# Mutating a helical minibinder against a CRISPR-associated protein

A tryptophan sat at the heart of the binding site on this CRISPR-associated protein from Desulfobacterales, surrounded by hydrophobic side chains and a rim of mostly acidic and polar ones. All structures and binding effects described here were computed, not measured.

Target sequence: MSQKPYIWITSLGQTFYENLNAYWAFCEKTYAKPERLVIFHAREITDPLQDLSKALQIVSKEYFVKEDIYIQTIPFDDENIHSFCENVTTVFKEAEKNKTNIVLDISPTTWSFVPVFFVNLSKQFQKSIKSILYLQYANHLMREKPYPLIPVNSLTLNNLITDIH

Starting binder, 71 residues: NDDEEEAEEAMEEAMYFLEEFEEAAERLEEDDDDDDDEDDEELYDLMMEYLEDFVKAMIRWQRARRRRRRR

Here is the predicted structure of the unmutated complex.
């Protein structure tokens, strides 16, 4: 069955693989193409975004129709949490208006407040939030390896909406 | 022809491409202050080609594993 359109929303990880692994695992599990990828990042941290965006395009093209996927990067001021909340709320409201599902990836560990605010804001948009994903590693060093090389028993893609209930 | 042989070949290719990707990424980090931009651009393009080849090989490996198993 084709899935309703969805937006993949995440924040920039501490390592290249933190972002790539969660998305790659989701693509392999679902074969569902997102309408776009949204990456939140601290304003002053931009150097990894080009590499990550190209890697996400590569993975997307291998699972889907070989067309470019739209990748949106949204900066925030990490000393101004209100700025982050406003930016995320704008994206969630846009998805709600367009009846587009949100798949929210809280796996990255760079900013501890980001997953907290993602989850708190998702309560206001429950009908739009399809999944809240957390890629759980048995060993934290595995965050430095690409997803397919991590043993299956050492990696779990949790959906916190369905797995908690 | 054997799905196990295909998976082994794909893994060997993937490990080669990953090693080349990681070597290129390391060189880009070490040389960013005193290289000319043209050499860095060529190395970056090569790095991304290796990453693409790695991703292709790993997906082929994943598919061969699924076919090899009982499903």

The binder's second helix made most of the interface, laying F54, V55 and M58 against that tryptophan, target W24. Each step introduced mutations into the best binder so far, called the reference.

## Step 1

M47->K/I59->Y/W61->Y changed the second helix. M47 had grazed target D51, I59 had rested on target E62 and Y63, and W61 on target P148. Computationally, this binder compared favorably with the starting design, and it became the reference.

K47 formed a salt bridge with target D51, Y59 kept the isoleucine's partners, and Y61 made no steady contact. The new charge pair plausibly helped, although no mutation was tested alone.

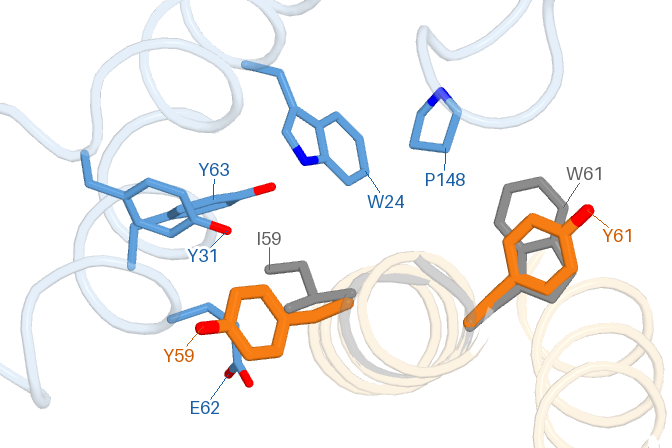
I59->Y/W61->Y near target E62, Y63 and P148, with old side chains gray, new ones orange and target residues blue. Only one of the repeated predictions is pictured each time, with dashes for its possible hydrogen bonds; the text goes by what most predictions agree on, which may be fewer bonds.

## Step 2

In F21->L/K47->R, the phenylalanine had brushed target F16 and Y17, and the lysine had paired with target D51. Predicted binding was probably indistinguishable from that of the reference, which was kept.

L21 had no lasting contact, while R47 preserved the salt bridge, suggesting that either positive side chain suited the aspartate.

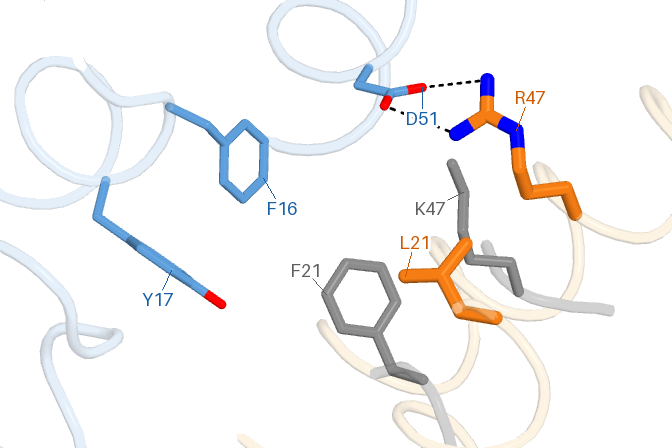
F21->L/K47->R with target F16, Y17 and D51.

## Step 3

Next came K56->H/Q62->I/R66->Y. K56 had touched target E62, and Q62 target E28, Y63 and P148. R66 had formed a salt bridge with target E28 and a hydrogen bond to target Y31. Predicted affinity was about level, and the reference stayed.

H56 hydrogen-bonded to target E62, I62 still met target E28 and P148, and Y66 reached target V152. These contacts may have offset the lost polar bonds.

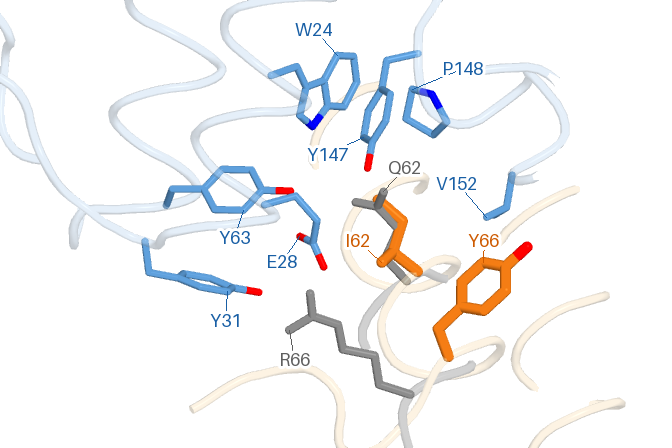
Q62->I/R66->Y among target E28, Y31, Y63, P148 and V152.

## Step 4

M11->Y/K47->E replaced a methionine lying against target L149 and the lysine paired with target D51. In the calculations, this binder fared far worse than the reference.

It could not be placed reliably on the target, so its contacts were unknown. Glutamate probably repelled target D51, and the rigid tyrosine may also have fitted poorly.

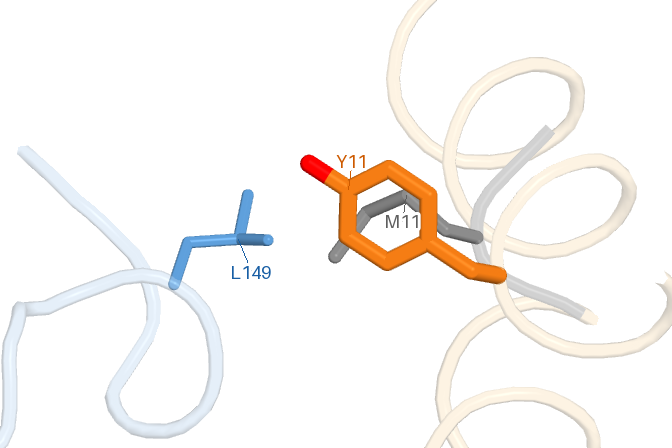
M11->Y beside target L149.

## Step 5

F54->I/Q62->N/R66->L altered the ring nestled against target W24, P146 and L149, along with the binder's polar links to target E28, Y31 and Y63. The prediction flagged it as probably much looser than the reference.

No dependable binding geometry emerged. Since binder positions 62 and 66 had tolerated other replacements in step 3, losing the ring was a reasonable, though unproven, cause.

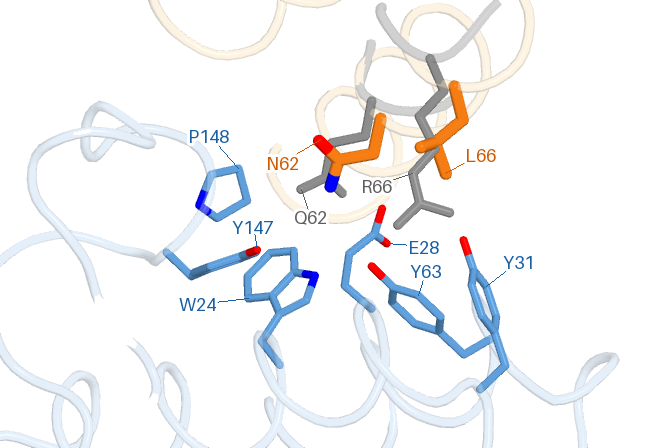
Q62->N/R66->L near target E28, Y31, Y63 and P148.

## Step 6

F54->M/Y59->E/Q62->L replaced the same ring and glutamine, plus the tyrosine lying on target E62 and Y63. The result was a predicted loss of affinity against the reference.

M54 held no steady contact, while L62 settled against target W24, Y147 and P148. E59 hydrogen-bonded to target Y63 but lay near target E28. Repulsion there and the missing aromatic packing likely outweighed the new contacts.

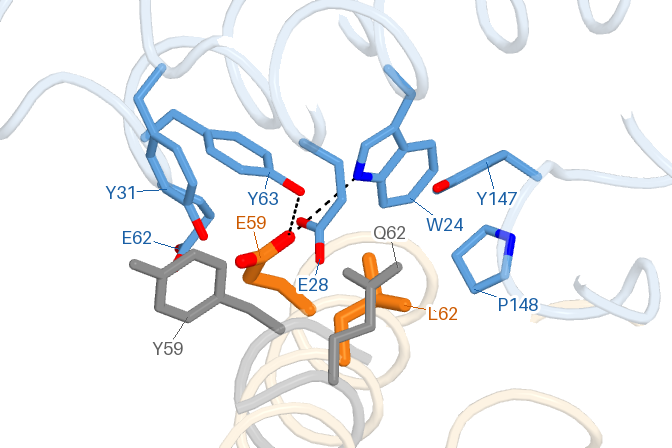
Y59->E/Q62->L with target W24, E28, Y63, Y147 and P148.

## Step 7

M15->K/L18->E/M48->E put charges where the binder had touched target L149, P146 and K54, respectively. Computationally, it bound comparably to the reference and was not carried forward.

K15 lost contact, E18 only skimmed target Y17, and E48 sat near the like charge of target D51. The contacts did not readily explain this tolerance, though the original packing may have mattered little.

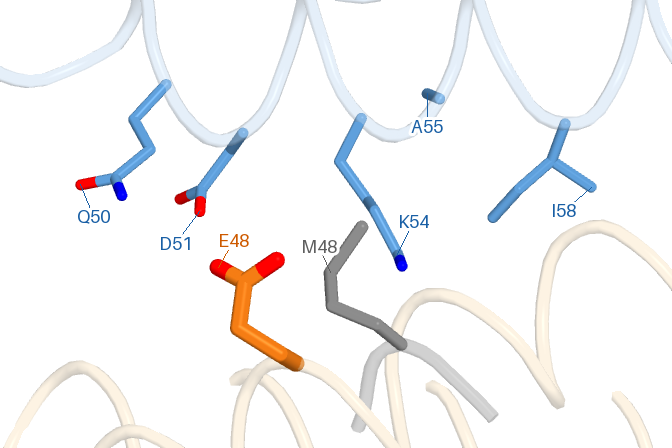
M48->E near target Q50, D51 and K54.

## Step 8

E22->M/E52->Q removed glutamates that had grazed target Y17 and leaned on target I58, respectively. The variant was modelled as probably much looser than the reference.

Its placement on the target was uncertain, and the modest original contacts did not explain so large a drop.

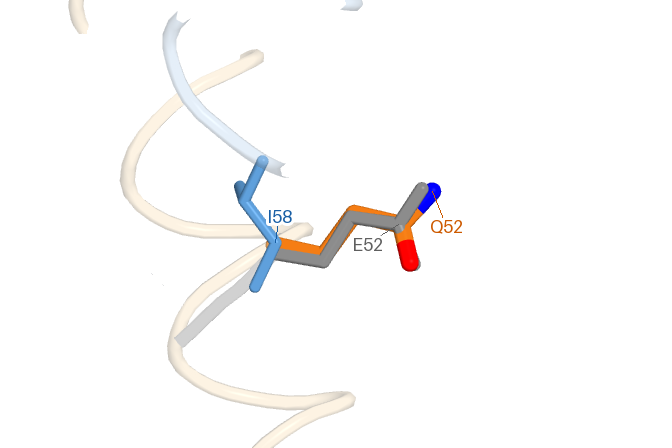
E52->Q beside target I58.

## Step 9

V55->A/Y59->V shortened both side chains. V55 had fitted among target W24, I58, V59 and E62, and Y59 against target E62 and Y63. Predicted affinity fell far below that of the reference.

A55 reached only target W24, whereas the binder's new V59 retained the tyrosine's partners. This pointed to an underfilled pocket around A55, although both mutations could have contributed.

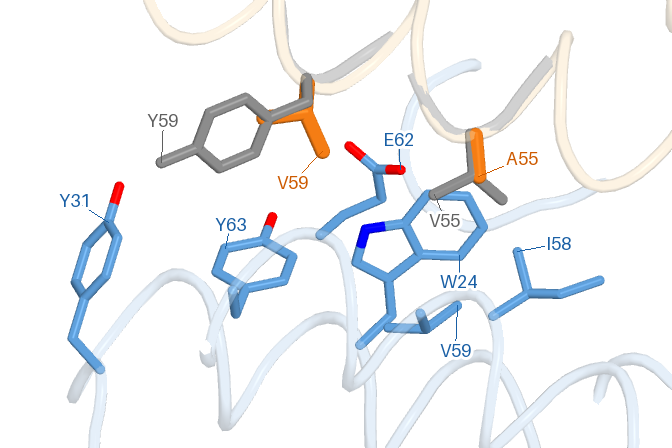
V55->A/Y59->V with target W24, I58, V59, E62 and Y63.

## Step 10

In E22->D/R66->N, the glutamate had brushed target Y17, and the arginine had bonded to target E28 and Y31. Computed binding compared favorably with the reference, and this variant took its place.

D22 made no steady contact, and N66 hydrogen-bonded to target E28. Trading a salt bridge for a neutral hydrogen bond did not obviously explain the gain, and neither mutation could be credited alone.

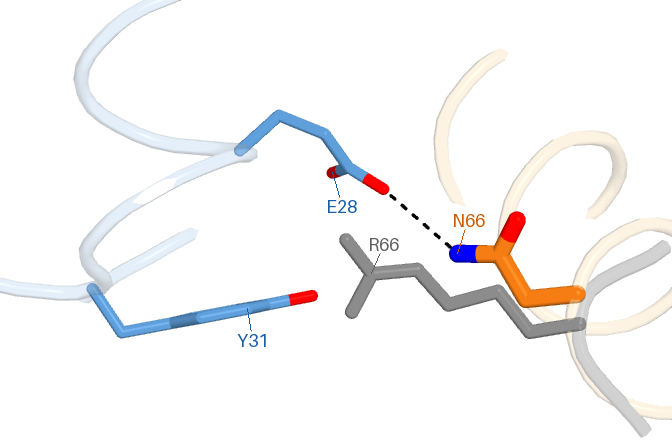
R66->N near target E28 and Y31.

## Step 11

L18->G/V55->E changed a leucine in slight contact with target Y17, P146 and L149, and the valine tucked beside target W24. The prediction marked it as probably far looser than the new reference.

No reliable pose was found. Burying a charge in a hydrophobic pocket next to target E62 was probably costly, and glycine may have weakened the binder's first helix.

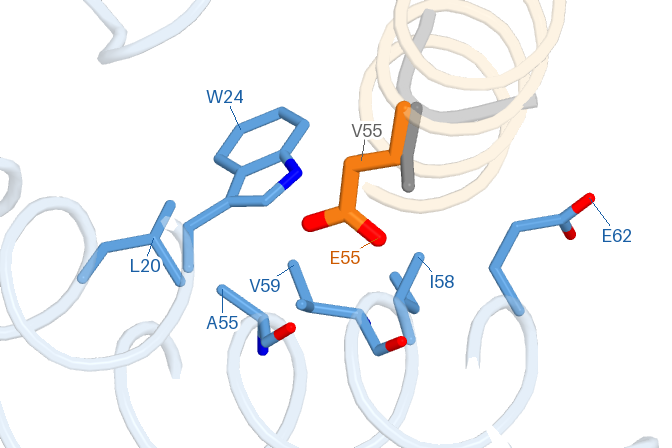
V55->E, laid onto the earlier design's pose, among target W24, I58, V59 and E62.

## Step 12

Y59->R/R65->Y/N66->R followed. Y59 had covered target E62 and Y63, R65 had skimmed target P148 and V152, and N66 had bonded to target E28. Predicted affinity dropped relative to the reference.

Y65 had no stable partner. R59 and R66 both paired with target E28, but binder R63 lost its own bridge to that glutamate, and binder Q62 left target Y63 and P148. The added arginines may have displaced a better arrangement.

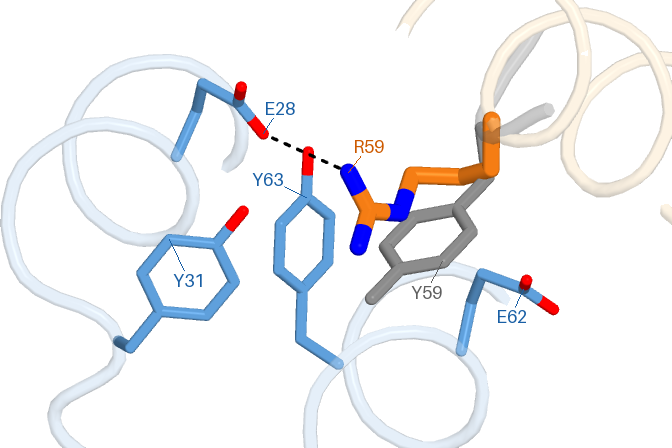
Y59->R with target E28, Y31, E62 and Y63.

## Step 13

L51->M/R63->F replaced a leucine resting on target A55 and I58, and the arginine bonded to target E28 and Y31. Computationally, this binder compared very unfavorably with the reference.

M51 still found hydrophobic partners in target F16 and I58, but F63 found none. Losing the arginine's salt bridge and hydrogen bond seemed the likelier cause.

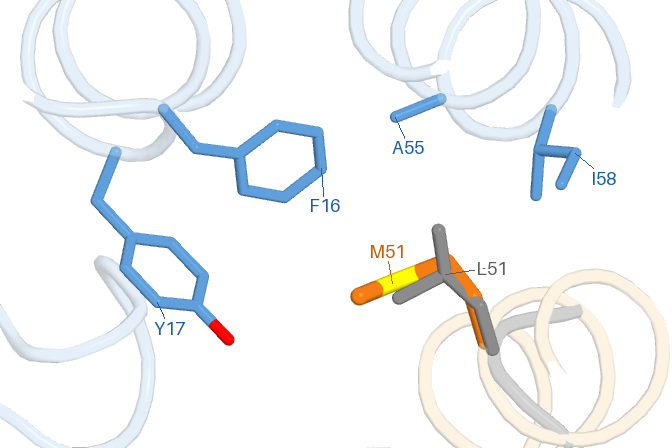
L51->M near target F16, A55 and I58.

## Step 14

In Y44->N/K47->H/Y59->K, Y44 had lain across target Q50, D51 and K54, K47 had paired with target D51, and Y59 had met target E62 and Y63. Modelling flagged the variant as probably much looser than the reference.

N44 and H47 scarcely reached the target. K59 bridged to target E28, while binder Q62 again lost target Y63 and P148. Weakening both ends of the interface together may explain the size of the loss.

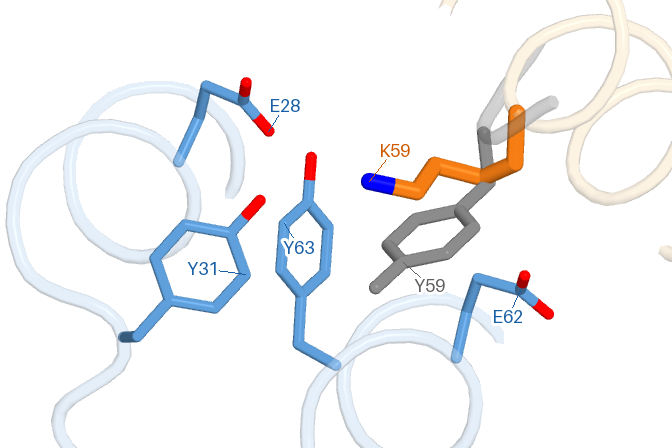
Y59->K with target E28, Y31, E62 and Y63.

## Step 15

L18->E/F21->M/Y44->N combined the same Y44 mutation with changes to first-helix residues that had only grazed the target, around its Y17. Predicted affinity was roughly at parity, so the reference stood.

N44 hydrogen-bonded to target Q50, E18 brushed target Y17, and M21 made no lasting contact. Binder Y44 thus appeared replaceable, shifting suspicion for step 14 toward positions 47 and 59.

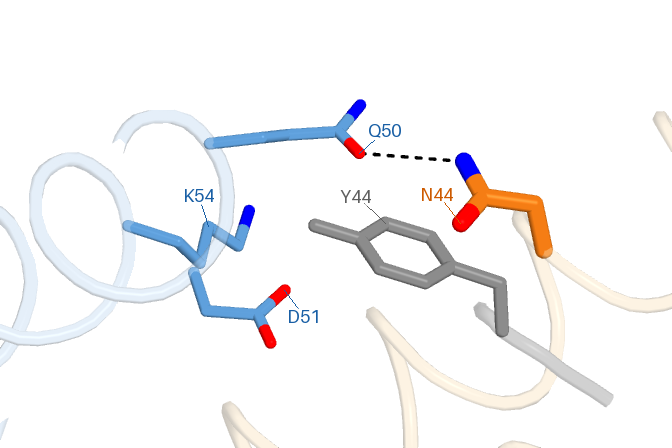
Y44->N beside target Q50, D51 and K54.

## Step 16

M11->W/R63->D exchanged the methionine on target L149 and the arginine engaging target E28 and Y31. Computed binding was far weaker than that of the reference.

W11 still touched target L149, but binder F54 and M58 no longer did, and D63 had no steady partner. The bulky ring may have crowded the hydrophobic patch, while aspartate could not replace the salt bridge.

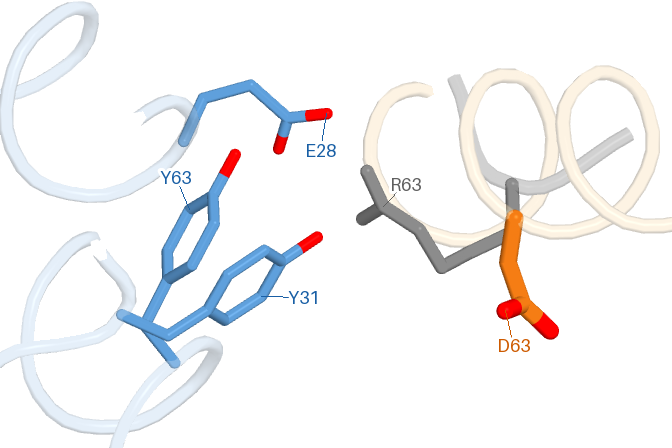
R63->D near target E28, Y31 and Y63.

## The final design and what the target favored

The best design came from step 10. It carried E22->D/M47->K/I59->Y/W61->Y/R66->N, had a confidently modelled interface, and was predicted to bind better than the start.

Final sequence: NDDEEEAEEAMEEAMYFLEEFDEAAERLEEDDDDDDDEDDEELYDLKMEYLEDFVKAMYRYQRARNRRRRR

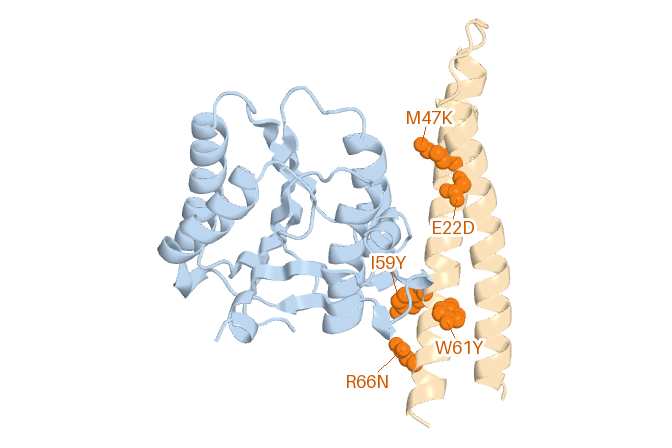
The final complex, with the target pale blue, the binder pale orange and side chains that differ from the start as orange spheres.

Because mutations always came in groups, preferences at single positions remained inferences. The predictions favored a hydrophobic center on the binder's second helix: aromatic F54 against target W24, P146 and L149, and branched V55 filling the neighboring pocket, flanked by binder L51 and M58.

Around that center, they favored lysine or arginine at binder position 47 for target D51, and arginine at 63 for target E28 and Y31. The best design also had tyrosine at 59, a residue at 62 that stayed against target P148, and a small neutral amide at 66. Binder positions 15, 21, 44 and 48 looked more forgiving.

The predictions disfavored binders that lost the ring at 54, shrank or charged 55, charged 59, placed an acid at 47 or 63, or carried a large aromatic at 11. New salt bridges to the target's acidic rim were not enough when existing contacts were lost with them.